A lone cysteine lies on a helix beside an exposed strand of RimP, a ribosome maturation factor from Clostridium, and marks the site addressed here by a 71-residue minibinder. All structures are computed, and every statement about binding comes from a prediction of the interface, not from a measurement.

Target sequence: MRNNGLIEKLNKLALPIVEGSGFELYYLEYVKEAGENIFRVYIDSDKGITLDNCVKVSKAISDVLDVEDPISEEYNLEVSSPGVFRILYTEEHLSRYIDSPVLVNLNALINGKKKYEGVLKSFDQENLVLSIENNEVILPRSKVSAVSLNPSL

Starting binder: MPFTEAEIREFLRHPIRLRFDDDTGGFYVTFAGREYPVAADGSLVDPYLALLIELLPDNVQFSRRRRRRAR

Modelled complex:
Amino acid sequence: MRNNGLIEKLNKLALPIVEGSGFELYYLEYVKEAGENIFRVYIDSDKGITLDNCVKVSKAISDVLDVEDPISEEYNLEVSSPGVFRILYTEEHLSRYIDSPVLVNLNALINGKKKYEGVLKSFDQENLVLSIENNEVILPRSKVSAVSLNPSL
Amino acid sequence: MPFTEAEIREFLRHPIRLRFDDDTGGFYVTFAGREYPVAADGSLVDPYLALLIELLPDNVQFSRRRRRRAR
Repeated sequence: MRNNGLIEKLNKLALPIVEGSGFELYYLEYVKEAGENIFRVYIDSDKGITLDNCVKVSKAISDVLDVEDPISEEYNLEVSSPGVFRILYTEEHLSRYIDSPVLVNLNALINGKKKYEGVLKSFDQENLVLSIENNEVILPRSKVSAVSLNPSL
Repeated sequence: MPFTEAEIREFLRHPIRLRFDDDTGGFYVTFAGREYPVAADGSLVDPYLALLIELLPDNVQFSRRRRRRAR
């Protein structure tokens, strides 16, 4: 079930806290995993994110949540770095990582595959374009479940 | 013992998660399916995990249970 009103409210609450702490609000979500409700907030920085950063941001968010109380059920508050294999959730993320190696997960088979690895070259509202071994591969966005970075270590 | 590139890549797929245990009032760390105690002063007891955290920046998460507000 979609929680667009709740997500909008959570974004409005979290954004000034995360930015005021010196970090970018990369993404947030409210999901149910393994029977637990989770409010997950991804924060980012050009310097990287330490565990202490996550603890301090969590405390600041928690203080506001104590006052605003926007979620009526029990949940875990998680503050996380997005990681080197981060999901590209938004068009801003996709734009940021043009020419980066990505993994594309599909919700349906295309040419017998549900996963494509390549370099993200471009995108629009309908398609993602990857370069795979110097060949252009066009994937309809309607069949894409997730795009994530896929760097070589 | 050195980590291979494959082991490092697998480690980077799992966040280093600090959790608060409401029952004990203390913290513990989970990483790659294992739990690690945290000392009373907040420091990590396992020195190799402390070093691993420094080697794998940007791979961290803090989680804490929030209870429903009482009326």

Binder strand 4, which includes residues 60 to 66, pairs with the target strand around E78, while binder helix 1 lies against target V84, F85 and L153. Substitutions always refer to the binder. Each mutant is made from, and compared with, the best design so far.

## Positions 62 and 63

What do F62V and S63M do together in strand 4? Predicted affinity falls, and the starting design stays. Binder F62 packs against target helix residues C54, V55 and S58, while binder S63 hydrogen-bonds to target E78. The mutant has no reliable pose, so its contacts are unknown. Valine may be too short to reach the helix, but methionine could also be responsible.

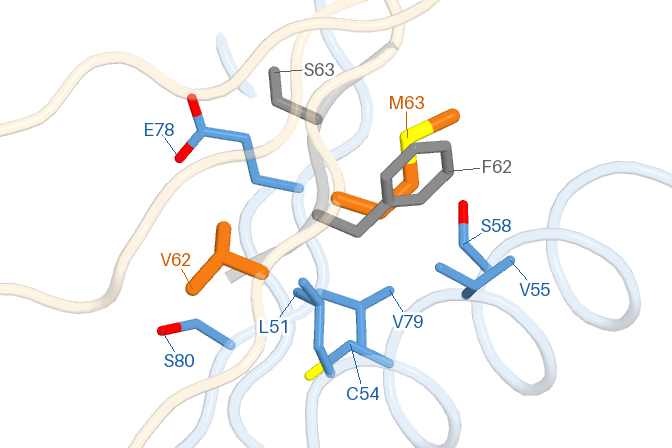
F62V and S63M, overlaid on the earlier pose near target C54, V55, S58 and E78, with old side chains gray, new ones orange and target residues blue. Throughout, dashed lines are the polar contacts of just the one model drawn; the text counts only contacts that most of the models share.

## Positions 12 and 66

How does the binder respond to L12I in helix 1 and R66Y in strand 4? It is predicted to bind more weakly, so both are dropped. Binder L12 rests on target V84, F85 and L153. Binder R66 forms a salt bridge with target D66 and hydrogen bonds with target S62 and Y75. Tyrosine cannot supply that charge, a plausible cost, though the mutant cannot be placed with confidence.

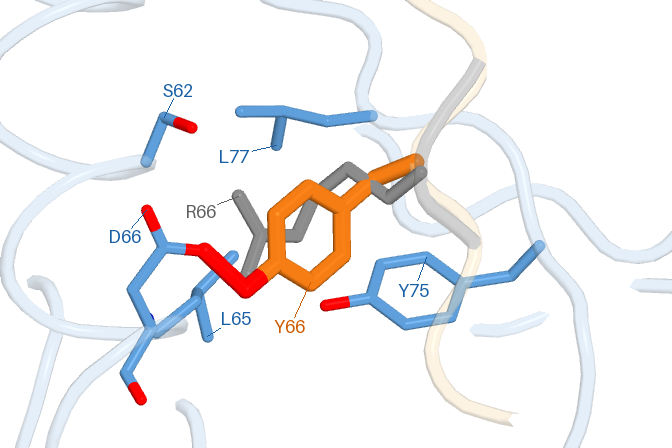
R66Y beside target S62, L65, D66 and Y75.

## Positions 5 and 9

What follows from E5Q and R9Q in helix 1? Predicted binding is reduced, and the starting design remains. Binder E5 touches target L153, and R9 packs against target F85 and L153 while hydrogen-bonding to N150 and the P151 backbone. Neither glutamine keeps a stable contact, which suggests a looser hold on the target's tail.

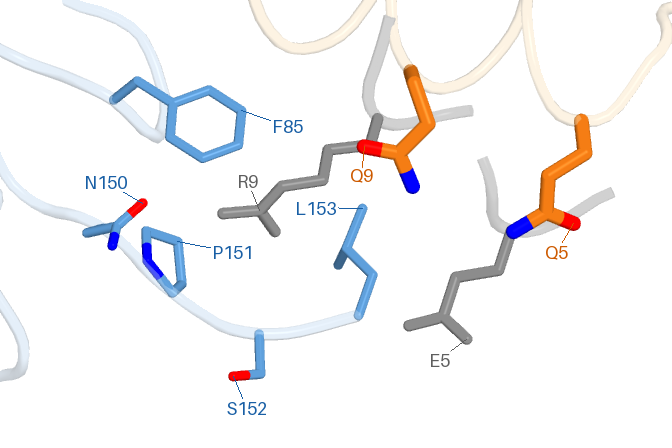
R9Q and E5Q near target F85, N150, P151 and L153.

## Position 61

What is the effect of Q61R in strand 4? Predicted affinity rises, and this becomes the best design so far. The glutamine hydrogen-bonds to target E78. Arginine makes a salt bridge with it, hydrogen-bonds to target S80 and packs against target R40. Binder R17 also pairs with E78. These gains apparently outweigh the like charge of R40 nearby.

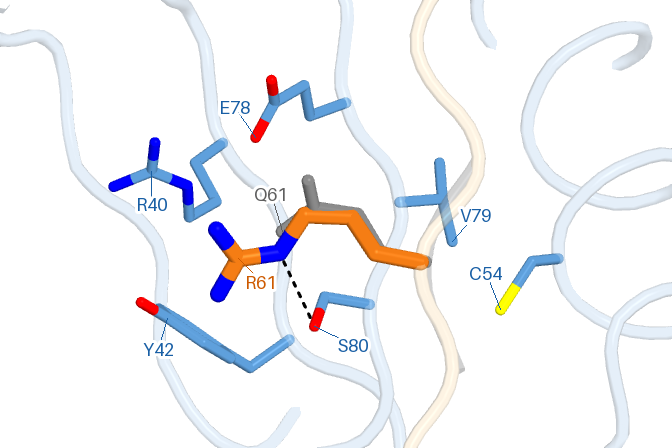
Q61R among target R40, E78 and S80.

## Positions 5, 64 and 66

How does a mutant with E5T, R64E and R66F fare? It is a poorer predicted binder and is set aside. Binder T5 still touches target L153, and E64 keeps the backbone bond to target L77. Binder F66 packs against the target but gives up the salt bridge to D66 and the side-chain hydrogen bonds to S62 and Y75. That loss may matter, as may adding an acid near an acidic surface.

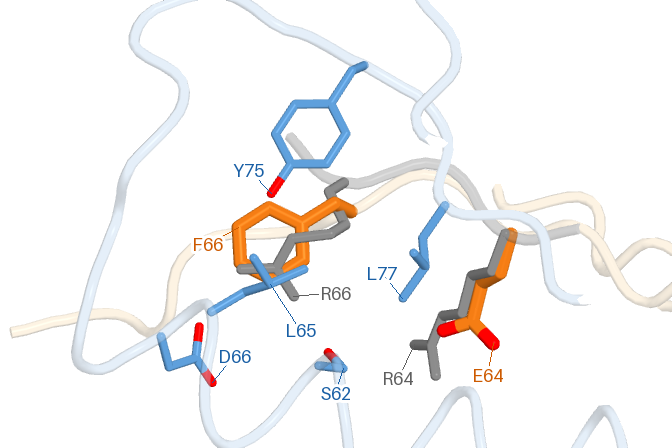
R66F and R64E near target S62, D66, Y75 and L77.

## Position 61

What happens with R61N? Predicted affinity falls, so arginine stays. Asparagine hydrogen-bonds to target E78 and touches S80, but loses the salt bridge, the hydrogen bond to S80 and the packing on target R40. Together with the glutamine result, this suggests that a long, positive side chain suits the position better than a neutral amide.

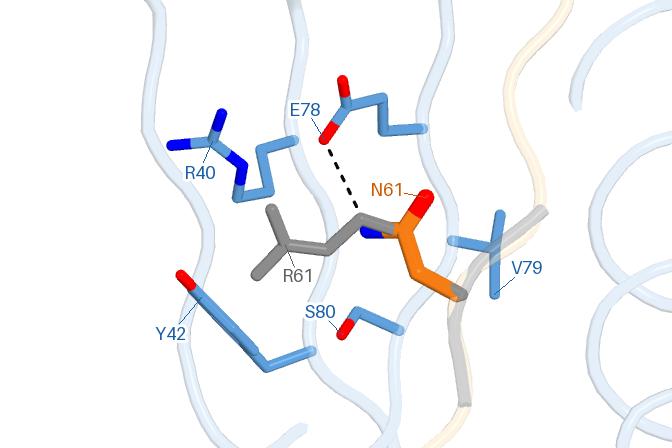
R61N beside target R40, E78 and S80.

## Positions 26 and 66

Where do G26R in strand 2 and R66K in strand 4 leave the design? Predicted binding is improved, and both carry forward. Position 26 has no lasting target contact before or after. Lysine keeps the salt bridge to target D66 and the hydrogen bond to target S62, although it no longer packs against L65 and L77. Binder R65 gains contacts with target Y75 and N76. Lysine appears to preserve what matters, but neither substitution can take the credit alone.

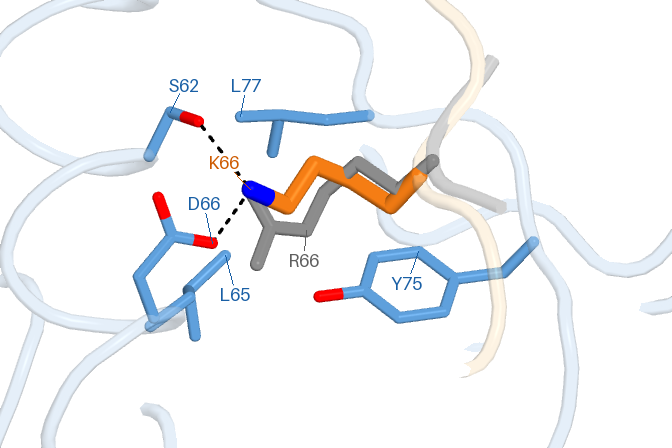
R66K near target S62, L65, D66, Y75 and L77.

## Position 57

What does P57A do in the loop before strand 4? The mutant is predicted to bind more weakly, and proline is retained. Both residues only graze target I49 and T50, so contacts do not explain the result. Proline's rigidity may help hold the loop in shape.

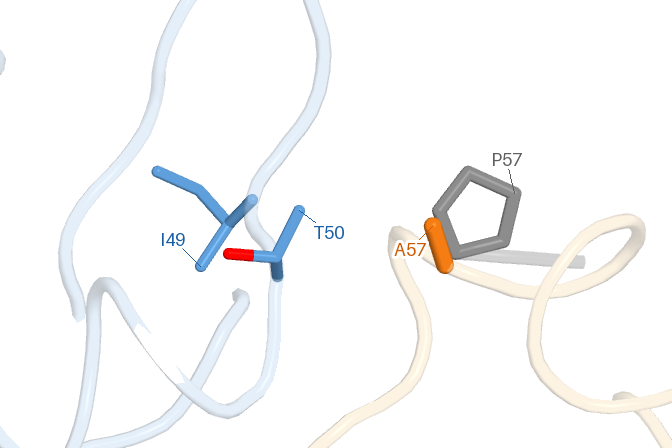
P57A next to target I49 and T50.

## Position 63

How does S63Q affect the binder? Predicted affinity falls sharply, and serine stays. Serine packs against target E78, and glutamine adds a hydrogen bond to it and packing on target N76. However, binder R65 loses its salt bridge to target E36, and binder D58 its bond to the target I49 backbone. The longer side chain may disturb its neighbors at a cost greater than its own gains.

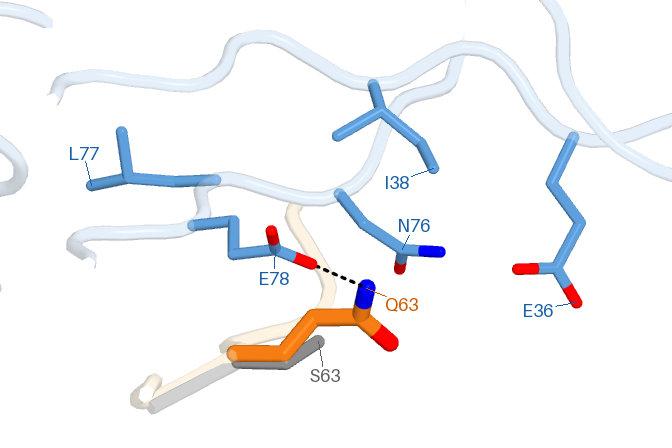
S63Q near target E36, N76 and E78.

## Position 65

What comes of R65E in strand 4? Predicted binding is greatly reduced, and the substitution is discarded. Arginine forms salt bridges with target E36 and E74 and a hydrogen bond with N76. Glutamate loses these and only brushes target Y75 and N76, as expected of a negative charge in an acidic patch.

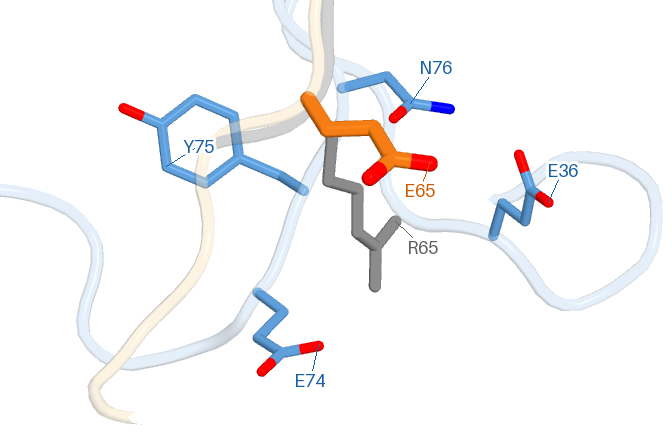
R65E beside target E36, E74, Y75 and N76.

## Positions 64 and 67

What is the result of R64V in strand 4 with R67K in the following loop? This is a poorer predicted binder, so both arginines remain. Valine keeps the backbone bond to target L77, and lysine, like the arginine it replaces, scarcely reaches target E74. Binder R65 stops packing on target Y75, but the contacts offer no clear cause.

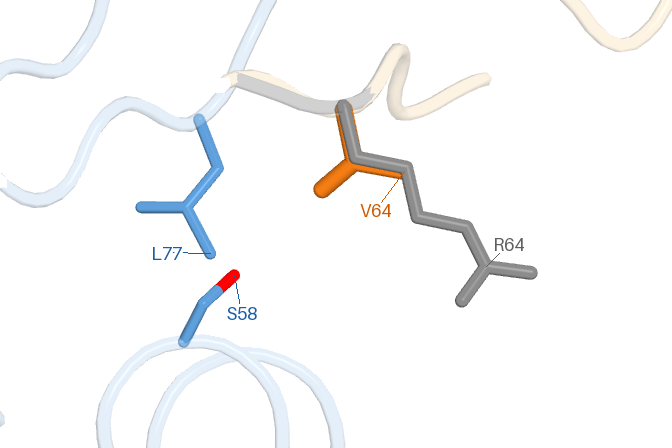
R64V near target S58 and L77.

## Positions 27, 44 and 58

How do F27Y in strand 2 and the loop substitutions L44I and D58N play out? The mutant is predicted to bind more tightly and becomes the best design so far. Positions 27 and 44 make no persistent target contact. Binder D58 bonds to target I49 and S81 and forms a salt bridge with target R86, but lies near the like charge of target D44. Asparagine makes only faint contact with I49 and S81, while binder N59 now packs on target G83. Relief of repulsion might contribute, though the substitutions cannot be separated.

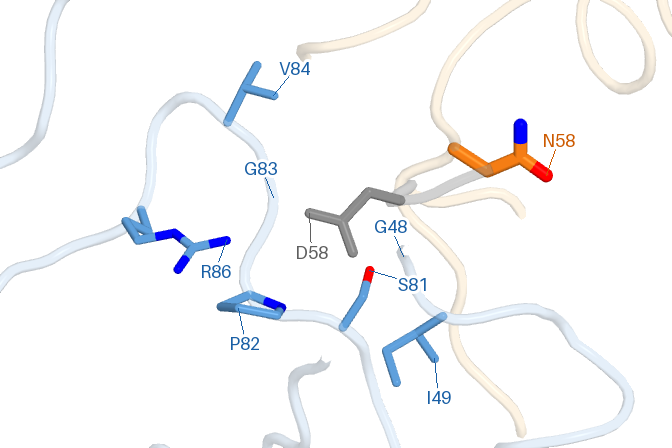
D58N near target I49, S81, G83 and R86.

## Positions 8, 12 and 16

What happens when I8F and L12F in helix 1 join I16M in strand 1? Predicted affinity drops steeply, and none is kept. Binder F12 adds target F85 to the leucine's contacts with V84 and L153, and M16 packs on target L51, which isoleucine hardly reaches. Yet binder positions 8 and 5 both lose touch with target L153. The bulkier residues may shift the helix, but no single one can be blamed.

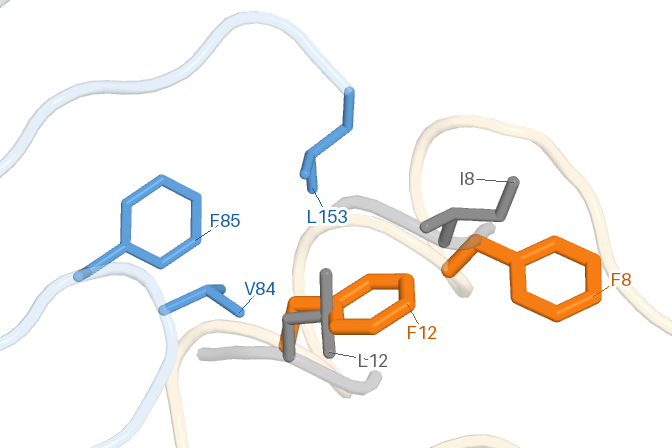
L12F and I8F near target V84, F85 and L153.

## Positions 5 and 60

What do E5W in helix 1 and V60I in strand 4 bring? The mutant is a much poorer predicted binder and goes no further. Tryptophan loses the glutamate's contact with target L153. Isoleucine keeps the backbone bonds to target S80 and S81 and the packing on T50 and L51, but trades I49 for C54. Binder L12 also leaves target V84. Either larger side chain could be upsetting the fit.

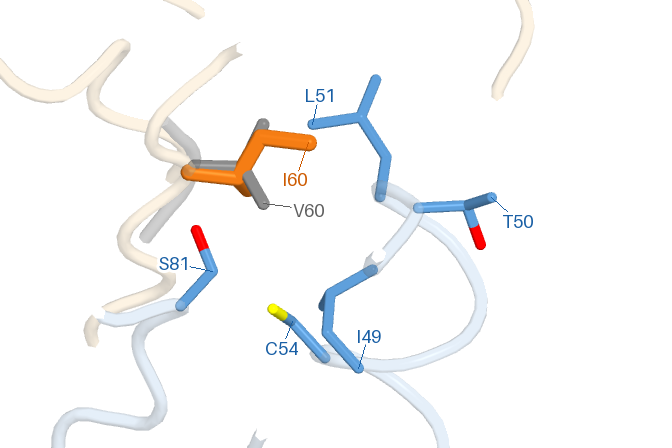
V60I among target I49, T50, L51, C54 and S81.

## Positions 5 and 62

How does the design take E5R with F62K? It is predicted to bind far more weakly, so both are rejected. No dependable pose emerges. Lysine puts a charge where the phenylalanine ring covers target C54, V55 and S58, a likely mismatch. The arginine, replacing a residue that touches target L153, may contribute too.

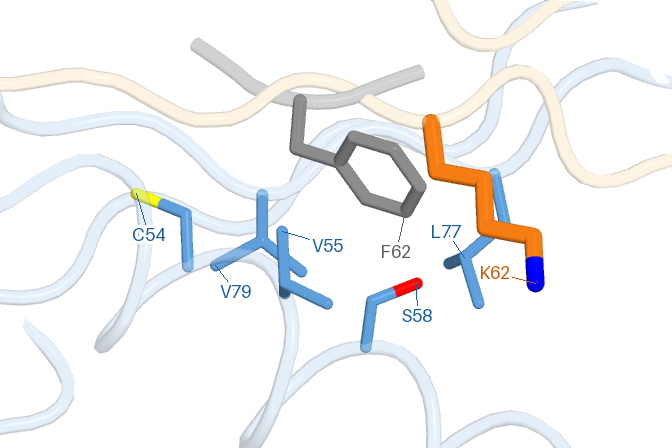
F62K, overlaid on the earlier pose, near target C54, V55 and S58.

## Position 65

What does R65E do now that the binder carries Y27, I44 and N58? Predicted affinity again falls a long way, and arginine stays. The salt bridges to target E36 and E74 vanish, and the new glutamate sits near the like charge of E74. The same result in two backgrounds supports a preference for positive charge here.

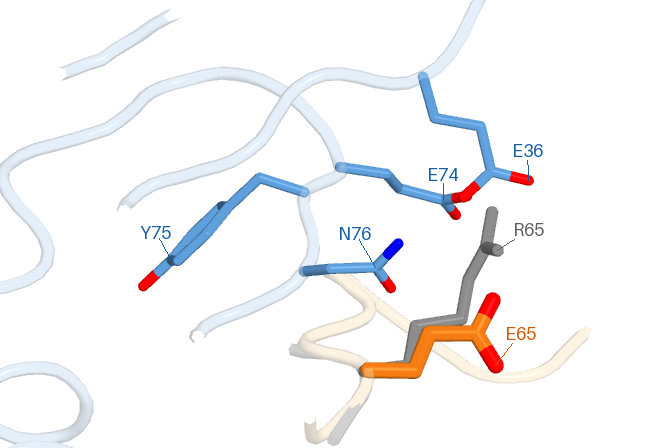
R65E near target E36, E74 and N76.

## Position 63

What is the outcome of S63N? Predicted binding is strongly reduced, leaving serine in place. Asparagine keeps the serine's hydrogen bond to target E78 and adds packing on target N76. As with glutamine, binder R65 loses its salt bridge to target E36, and here binder E5 and L12 also lose contacts. Both amides may crowd a spot better suited to a small residue.

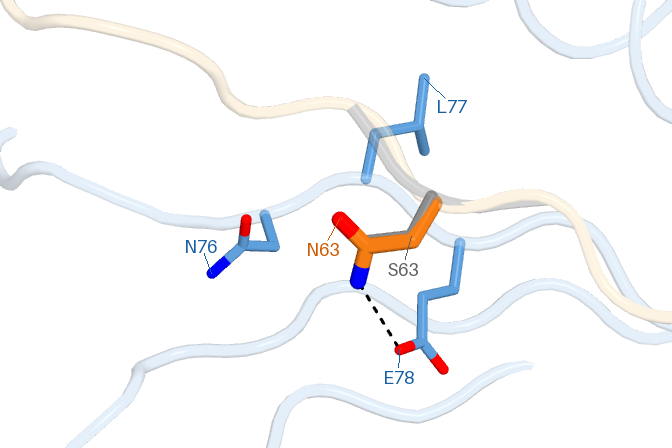
S63N beside target N76, L77 and E78.

## Positions 12 and 69

What follows from L12Y in helix 1 and R69D near the C terminus? Predicted affinity rises, making this the best design so far. Tyrosine packs on target V84 and F85, where leucine touches V84 and L153, and binder I8 takes up the L153 contact. Binder I44 also reaches target L51. Position 69 has no steady contact either way, so the tyrosine is the easier explanation. It is not tested alone, however, and phenylalanine also reaches F85 in a mutant with much weaker predicted binding.

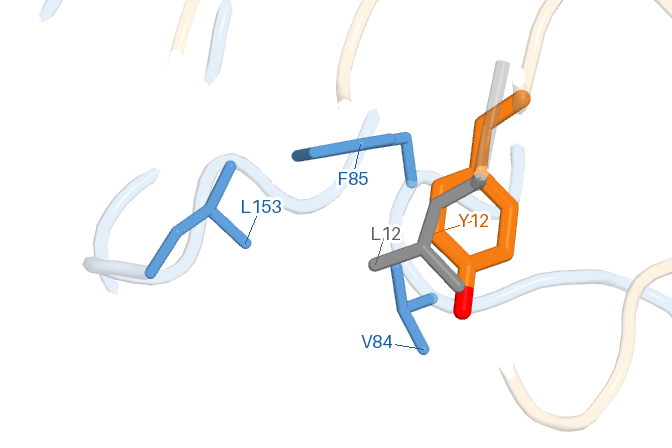
L12Y against target V84, F85 and L153.

## Position 60

How does V60H compare? It is a poorer predicted binder, and valine is kept. Histidine preserves the backbone bonds to target S80 and S81 and the packing on T50 and L51, but loses target I49, as isoleucine does. A compact nonpolar side chain seems to fit this spot best.

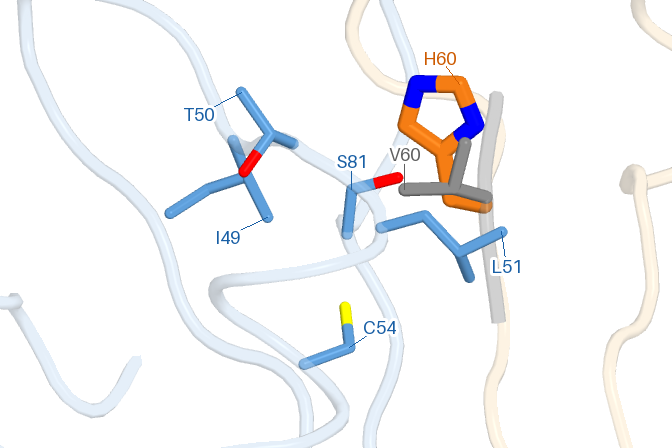
V60H near target I49, T50, L51 and S81.

## The final design

The best design overall carries L12Y, G26R, F27Y, L44I, D58N, Q61R, R66K and R69D. It is predicted to bind far more tightly than the starting design, with a confidently modelled interface.

Final binder: MPFTEAEIREFYRHPIRLRFDDDTGRYYVTFAGREYPVAADGSIVDPYLALLIELLPNNVRFSRRKRRDAR

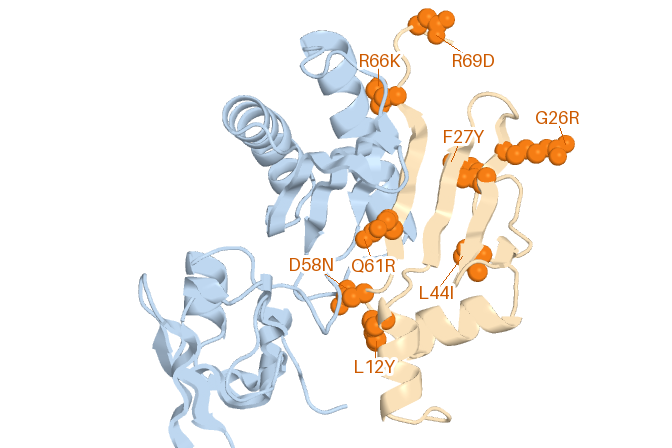
The final complex, with the target pale blue, the binder pale orange and side chains that differ from the start as orange spheres.

## What RimP wants from a binder

The predictions favor a strand that pairs with the target through backbone bonds from binder positions 60, 62, 64 and 66 to target S81, V79, L77 and Y75. Its first part suits nonpolar side chains: a compact valine at 60 against target I49, T50 and L51, and phenylalanine at 62 against target C54, V55 and S58. The target's acids are best met by long, positive side chains, with binder R61 facing E78, R65 facing E36 and E74, and K66 facing D66. Between them, position 63 favors a small serine.

Binder helix 1 supplies a second patch, with E5 and I8 on target L153, R9 on F85 and N150, and Y12 on V84 and F85. Proline is favored at binder position 57, and asparagine is accepted at 58.

The clearest things to avoid, according to the predictions, are an acid at 65, amides at 63, and a neutral amide or histidine in place of R61 or V60, respectively. Mutants that remove the ring at 62 or the charge at 66 also have weaker predicted binding, though always alongside other substitutions. An added contact does not ensure a predicted gain when neighboring contacts are lost.